# Shaping a nanobody against a DUF2511 protein

A tryptophan offers its broad ring from a loop of the target, a DUF2511 domain-containing protein from Enterobacterales. The binder facing it is a nanobody.

Target sequence: MKKLILLALTLSFCGTALAKENSEAVFKRDFSDEWPLSFDRAVLTCVPGNGVFVINPMSEIKYPINGIAQGLAKSGRVKAGDLNSVWLDDPDYPGTKKSIGVLLDKGLELCD

Starting nanobody: EVQLVESGGGLVQAGGSLRLSCVASGIDLDDNQLAWYRQPPGNERDWVATISFGKPRYADSVKGRFTVSRDNAKNTLYLQMNSLEPEDTATYYCWDGTPKIWGQGTLVTVSS

The two are predicted to dock like this:
């Protein structure tokens, strides 16, 4: 066991290298009209167990975008905001929000 | 493939109740918003209710009479319709936020 290998913060320095959190910056300009959030840049992250969050880098608030992440937020394991407060309405389908799927798909690619 | 199958429609007298079901396959209902729409005979499809991450929303015309809910273990969306009026006569559709994926619908006829 290599606790002293806490070497690089950005490396796989956790013991048995089980799961690690991955993240990626995403930008409204890369998604055209399909961008679903009220802020124009975000950080996607996948936490152990395949919970996917989107983070507003200005406020640092995390928003769950799949059921696993919502469960983590409800249990209090992850402090999170209410996605509905930043999730844009879909003008073509009144009463519903724009699809979050474009962000979720990219966020899931970060899970190992 | 994503597939949505509605059921529970039928003929009911005004003041009556029905519960509609929408069984989904090919998607995890926890990861999306889900909605009910209805198309009255000869009219455009209208929004009825949406549930996203446990938060329901309703069109004004059904608020207080209809309840949308989700059973994640059965991968099923429900619409409980109470105090039905003849104006509720329509084909009811569930929808998962994907523009081209609608079910076949279930017909609700409310007689006076």
């Amino acid at each position: 066991m290599k606790k002293l290998i806490l070497l690089a913060l950005t490396l796989s320095f956790c013991g048995t290298a089980l799961a690690k959190e991955n993240s990626e910056a995403v930008f409204k300009r890369d998604f055209s009209d399909e961008w679903p959030l009220s802020f124009d840049r975000a950080v996607l992250t996948c936490v152990p167990g395949n919970g996917v969050f989107v983070i507003n880098p200005m406020s640092e608030i995390k928003y769950p975008i799949n059921g696993i992440a919502q469960g983590l937020a409800k249990s209090g394991r992850v402090k999170a905001g209410d996605l509905n407060s930043v999730w844009l309405d879909d003008p073509d389908y009144p009463g519903t929000k724009k699809s979050i799927g474009v962000l979720l798909d990219k966020g899931l690619e970060l899970c190992d | 493939e994503v597939q949505l199958v509605e059921s529970g429609g039928g003929l009911v007298q005004a003041g009556g109740s029905l519960r509609l079901s929408c069984v989904a396959s090919g998607i995890d209902l926890d990861d999306n918003q889900l909605a009910w729409y209805r198309q009255p005979p000869g009219n455009e499809r209208d929004w009825v209710a949406t549930i996203s991450f446990g938060k329901p929303r309703y069109a004004d015309s059904v608020k207080g009479r209809f309840t949308v809910s989700r059973d994640n273990a059965k991968n099923t969306l429900y619409l409980q319709m109470n105090s039905l009026e003849p104006e509720d006569t329509a084909t009811y559709y569930c929808w998962d936020g994907t523009p081209k994926i609608w079910g076949q619908g279930t017909l609700v006829t409310v007689s006076s």

Residues are numbered sequentially along each chain, not by an antibody scheme. All structures and binding changes here are computed predictions, not laboratory measurements.

At the start, the binder's CDR1 and CDR2 loops meet that tryptophan, W87, and target residues from I65 to Q70. Framework and CDR residues also surround the target's Y93–K97 loop. Each step makes substitutions in the current lead, the best design so far.

## Step 1

What does D30N+F53P do to the starting design?

It is predicted to diminish binding greatly. No reliable pose emerges, so the new contacts are unknown. In CDR1, D30 only grazed target G67, whereas F53 in CDR2 rested against target I65, Q70 and L83. Proline removes that ring and constrains the backbone, a plausible cause, although the substitutions are not separated.

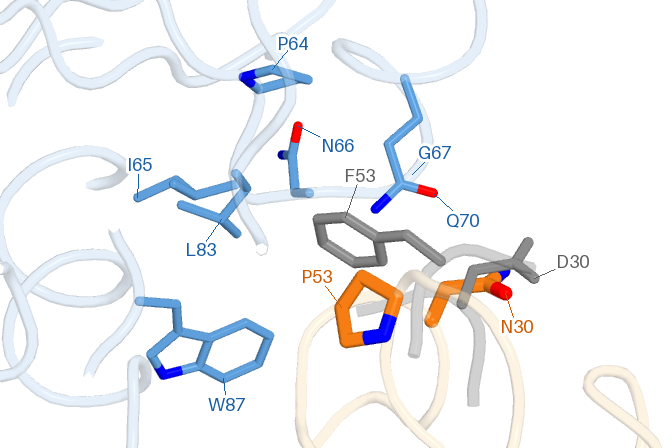
F53P and D30N near target I65, G67, Q70 and L83, with old side chains gray, new ones orange and target residues blue. Dashes in these pictures mark polar contacts in a single prediction; the text counts only contacts that most of the models share.

## Step 2

How does R57T+T98K fare?

It gives a better predicted binder, which becomes the current lead. In CDR3, T98 had no lasting contact, but lysine reaches a target helix, touching G101 and forming a salt bridge with D105. In CDR2, R57T gives up a hydrogen bond to the target's G95 backbone. The new charge pair may outweigh that loss, though neither substitution is tested alone.

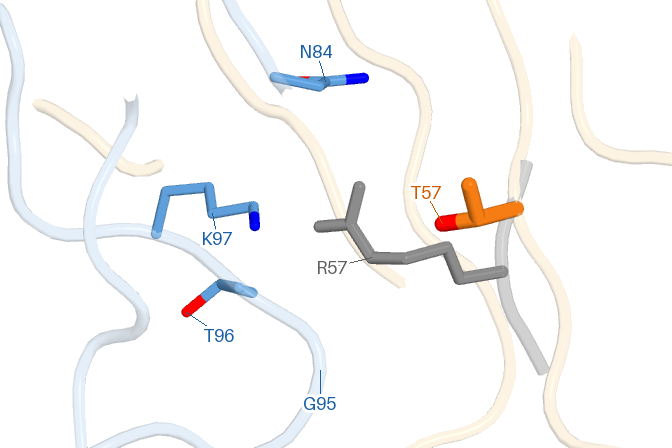
R57T beside target N84, G95, T96 and K97.

## Step 3

What comes of D30V+G97S?

The pair is predicted to boost binding and is carried forward. Local contacts do not explain why: binder V30 has no steady partner, and S97 in CDR3 only brushes target S99, as glycine did. Nearby, binder D31 regains its hold on target N66 and G67, so CDR1 may settle differently.

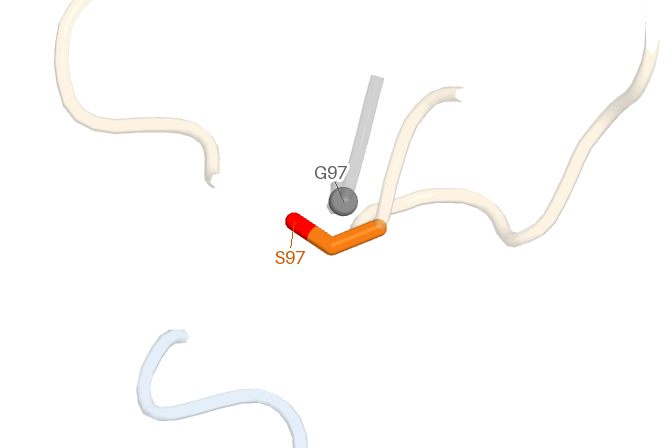
G97S, with no target residue close enough to be drawn.

## Step 4

What happens with F53H?

This design is a far poorer predicted binder and is dropped. Phenylalanine lay against target I65, N66, Q70 and W87. Histidine loses N66, while its backbone gains a hydrogen bond to target Q70. In this lead, a smaller, more polar ring may cover the patch less well.

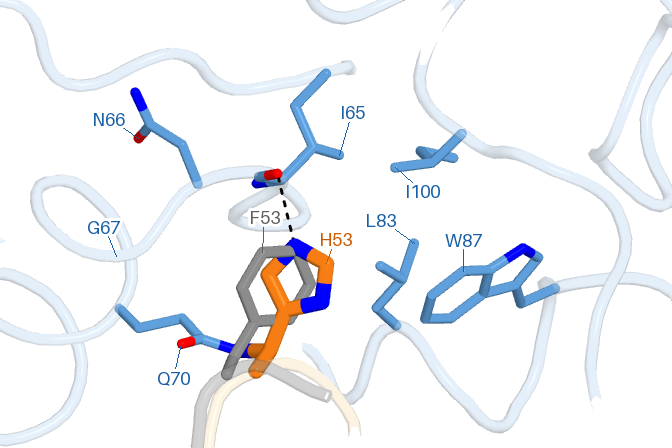
F53H among target I65, N66, Q70 and W87.

## Step 5

How does the complex respond to T50L+K100N?

The pair is predicted to destabilize it severely, and no dependable pose is found. In the current lead, T50 in CDR2 hydrogen-bonds to the target's G95 backbone, while K100 in CDR3 pairs with target D90 and leans on Y93. Leucine lacks the hydroxyl and asparagine the charge, so either loss could be responsible.

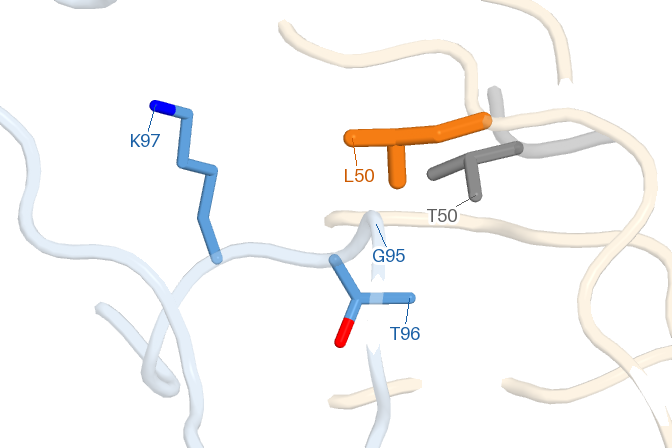
T50L beside target G95, T96 and K97.

## Step 6

What is the effect of S52M+K98S?

It is predicted to be harmless but no improvement, so the current lead stays. Methionine in CDR2 keeps serine's contact with target W87 and adds target K97, while binder S98 loses the salt bridge to target D105. The effects may cancel, or both may be small.

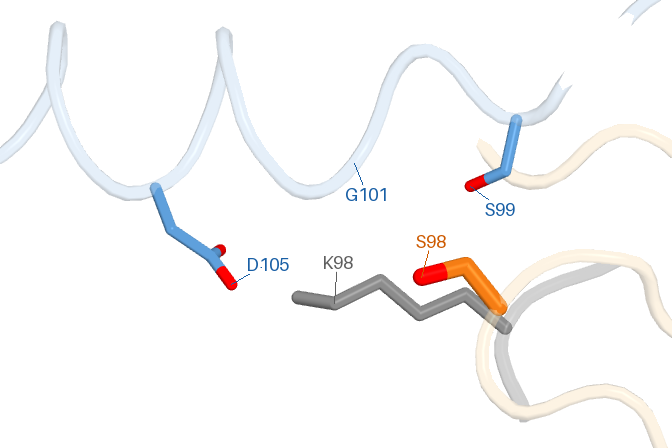
K98S near target S99, G101 and D105.

## Step 7

Where does D31I+T50V take the design?

It is predicted to diminish binding sharply. Isoleucine in CDR1 still touches target N66 and L104, but loses aspartate's hydrogen bond to the G67 backbone. Valine resembles threonine in shape, yet cannot bond to the target's G95 backbone. These backbone groups probably need polar partners, though the blame cannot be divided.

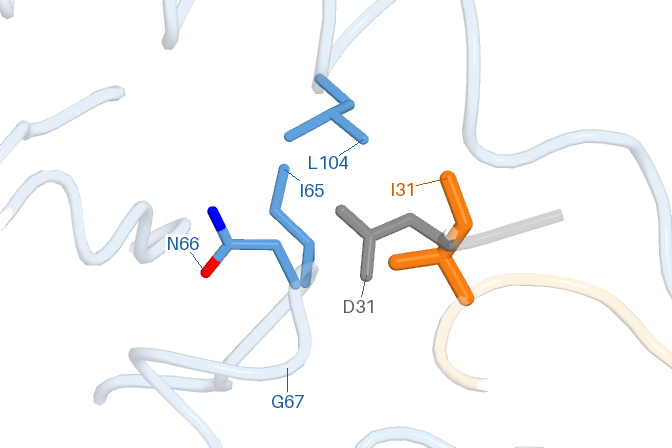
D31I beside target I65, N66, G67 and L104.

## Step 8

How does F53S compare with the current lead?

It is a poorer predicted binder. Serine retains contact with target N66 but no longer reaches I65, Q70 or W87, presumably leaving nonpolar surface uncovered. The contacts do not explain why it costs less than histidine did.

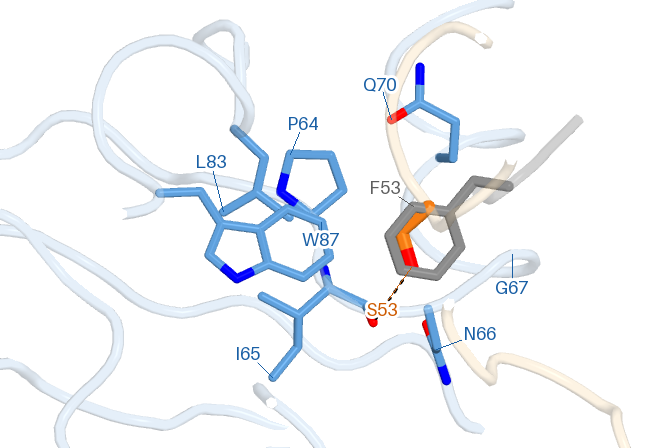
F53S facing target I65, N66, Q70 and W87.

## Step 9

What follows from T50H+K98S?

The combination is predicted to be very harmful. Histidine sits against target T96 instead of bonding to the G95 backbone, and binder S98 lets go of target G101 and D105. Because K98S was tolerated alongside S52M, suspicion falls mainly on T50H.

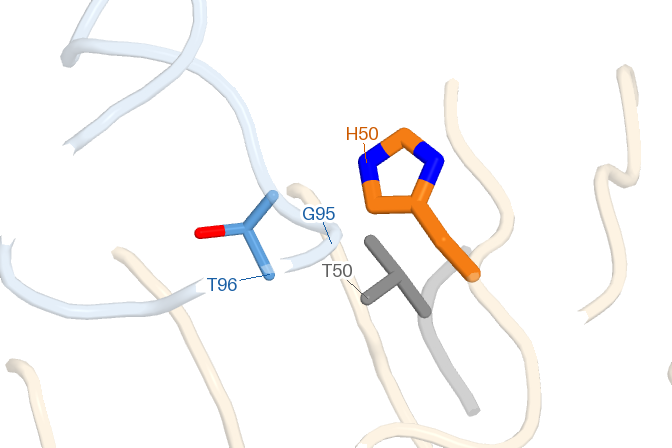
T50H next to target G95 and T96.

## Step 10

What does A35V+S52H bring?

It is predicted to destabilize the complex. Valine in CDR1 only skims target T96, as alanine did, and histidine meets target W87, as serine did. However, binder Y37 loses target T96 and its bond to the Y93 backbone, and binder F53 leaves W87. The added bulk may displace these neighbors.

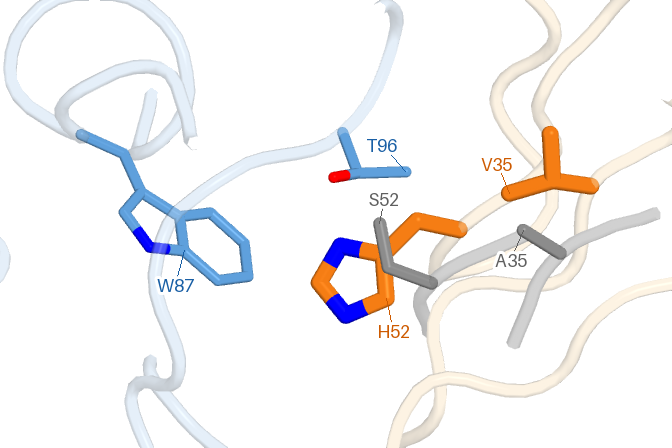
S52H and A35V with target W87 and T96.

## Step 11

How does S52W+W95V turn out?

The result is a much poorer predicted binder. Binder W52 reaches beyond target W87 to I65, Q70 and L83, but binder F53 loses I65 and W87. In CDR3, valine abandons the contacts W95 made with target Y93 and T96. Competition between rings and an uncovered target loop could both contribute.

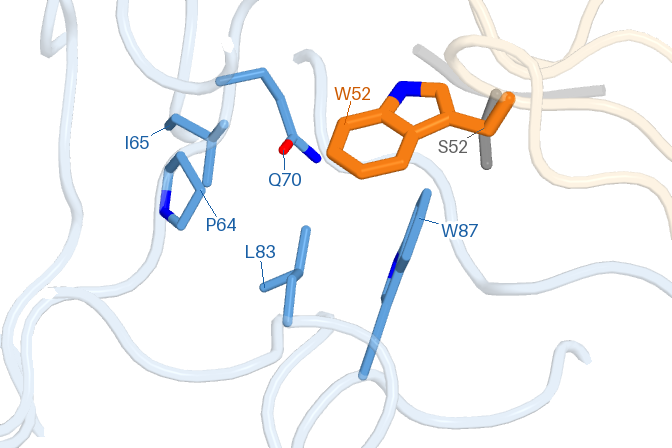
S52W among target I65, Q70, L83 and W87.

## Step 12

What does G54L do?

It is predicted to boost binding greatly, and this design becomes the current lead. Glycine at this CDR2 position made no lasting contact, whereas leucine nestles against target Q70, L83 and W87. Binder F53 also extends its contacts to target P64, G67 and L83. Leucine appears to fill a vacant, largely nonpolar space without evicting its neighbor.

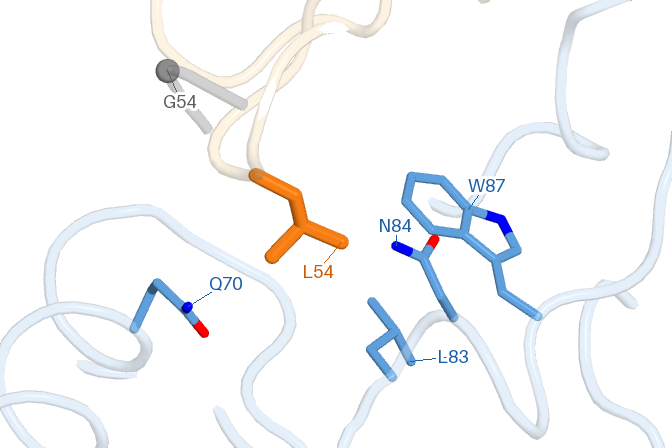
G54L near target Q70, L83, N84 and W87, with the old binder laid onto the new pose.

## Step 13

How does S52F affect the current lead?

It is predicted to be very harmful. Serine was only just in contact with target W87, while phenylalanine engages target L83, W87 and I100. Meanwhile, binder F53 loses target P64, L83 and W87. Every ring tried at position 52 coincides with F53 leaving W87, which suggests crowding.

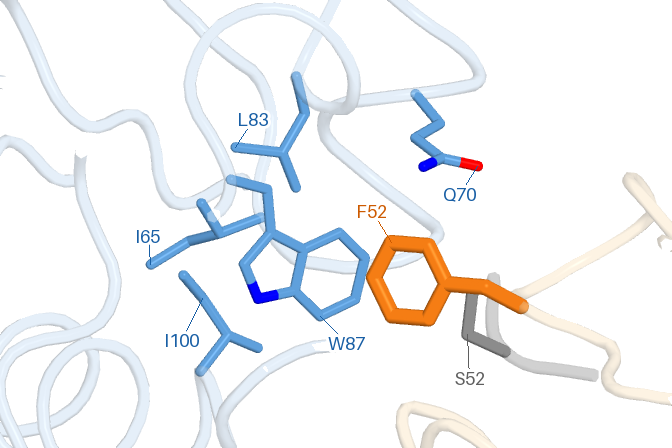
S52F beside target L83, W87 and I100.

## Step 14

What about D31E+L54I?

This pair is predicted to destabilize the complex strongly. Glutamate keeps aspartate's contacts with target N66 and G67, while isoleucine keeps target Q70 and W87 but misses L83. Both preserve side-chain chemistry, so geometry probably matters: the longer acid, the earlier branch point, or both.

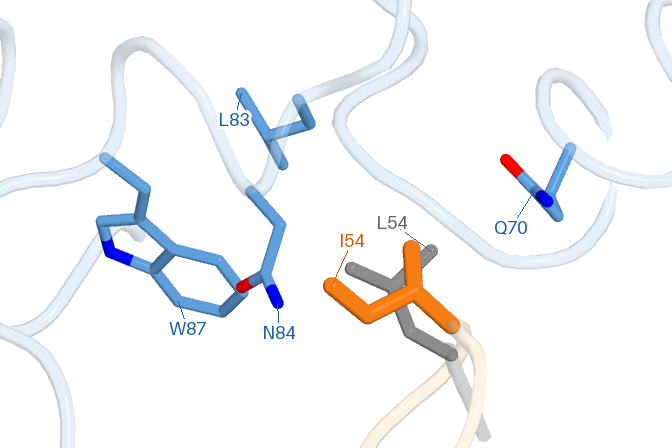
L54I near target Q70, L83, N84 and W87.

## Step 15

How does the design fare with F53L+K98N?

Predicted binding is about unchanged, and the current lead stays. Leucine keeps target I65, N66 and L83, and exchanges P64, G67 and W87 for Q70. Asparagine replaces the salt bridge to target D105 with a hydrogen bond. Each seems a workable stand-in, at least in this combination.

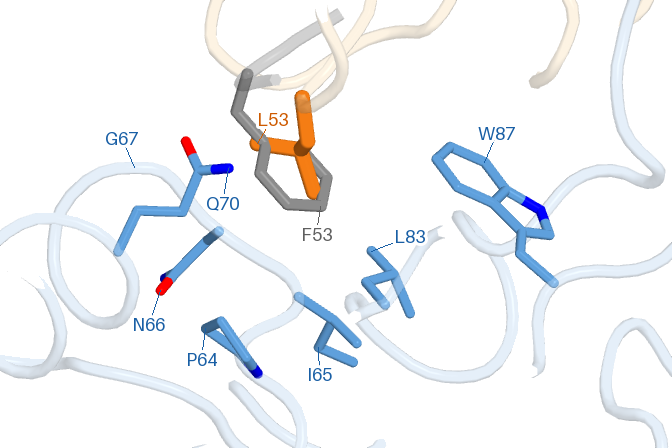
F53L among target I65, N66, Q70 and L83.

## Step 16

What results from W95Q+K98F?

It is predicted to diminish binding. Glutamine hardly reaches target Y93, where tryptophan covered both Y93 and T96. Phenylalanine lies along target S99, G101 and V102 but cannot pair with D105. Since other replacements of binder K98 were tolerated, losing W95 is the likelier cause.

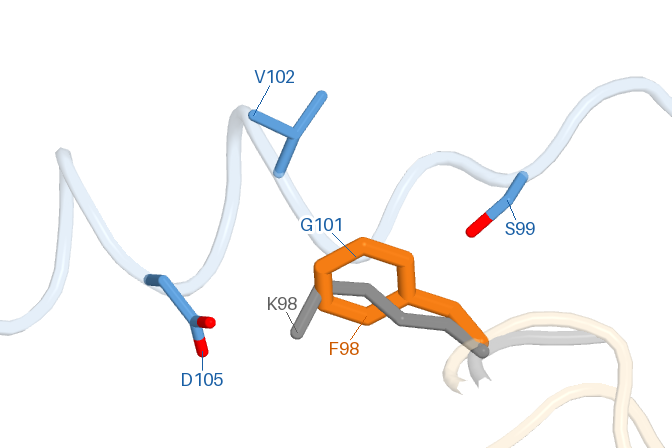
K98F alongside target S99, G101, V102 and D105.

## Step 17

What happens with F53H+K55G?

The pair is predicted to be helpful and is kept. Histidine stays against target I65, N66 and W87, gives up G67 and L83, and hydrogen-bonds to the P64 backbone. Binder position 55, also in CDR2, has no steady contact before or after.

F53H alone was predicted to be very harmful in step 4, so context matters. Binder L54 may now supply the nonpolar cover, or G55 may let the loop orient histidine differently.

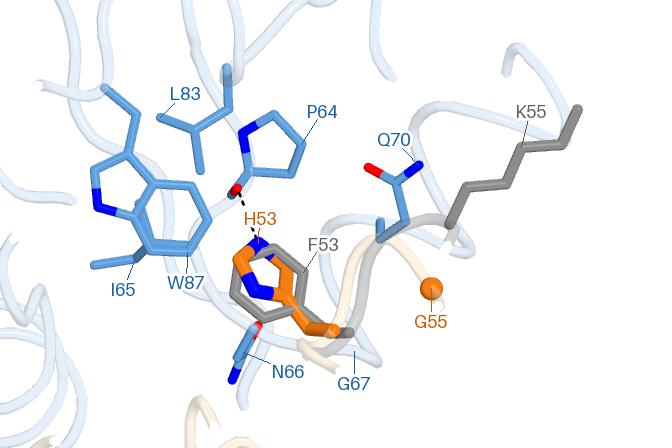
F53H and K55G near target P64, I65, N66 and W87.

## The resulting design

The design from step 17 is the best overall and a far better predicted binder than the start. It carries D30V+F53H+G54L+K55G+R57T+G97S+T98K.

Final nanobody: EVQLVESGGGLVQAGGSLRLSCVASGIDLVDNQLAWYRQPPGNERDWVATISHLGPTYADSVKGRFTVSRDNAKNTLYLQMNSLEPEDTATYYCWDSKPKIWGQGTLVTVSS

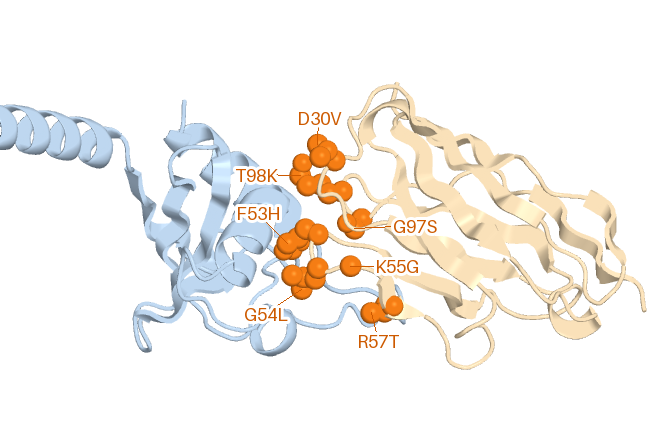
The whole final complex, with the target pale blue, the binder pale orange and side chains that differ from the start as orange spheres.

## What does this target want from a binder?

Around target W87, the predictions favor leucine at binder position 54, also covering target Q70 and L83. This is the clearest gain from a single substitution. Binder position 53 suits a sizable side chain against target I65 and N66: phenylalanine, apparently leucine, or histidine when accompanied by L54 and G55.

Along the target's backbone, they favor hydrogen-bonding partners: binder D31 for G67, and binder T50 for G95, although these were only replaced in paired substitutions. Binder Q33 and Y37 make similar bonds and W47 rests on target P94 and G95, but none of these was varied.

In CDR3, they favor W95 against target Y93 and T96, and lysine or perhaps asparagine at position 98 facing target D105. Binder K100 adds a contact with target Y93 and a salt bridge to E34.

The predictions argue against rings at binder position 52, serine or proline at 53, and stripping polar groups from 31 and 50. They also counsel caution with conservative swaps at 31 and 54, and with any bulk that gains contacts by displacing a neighbor.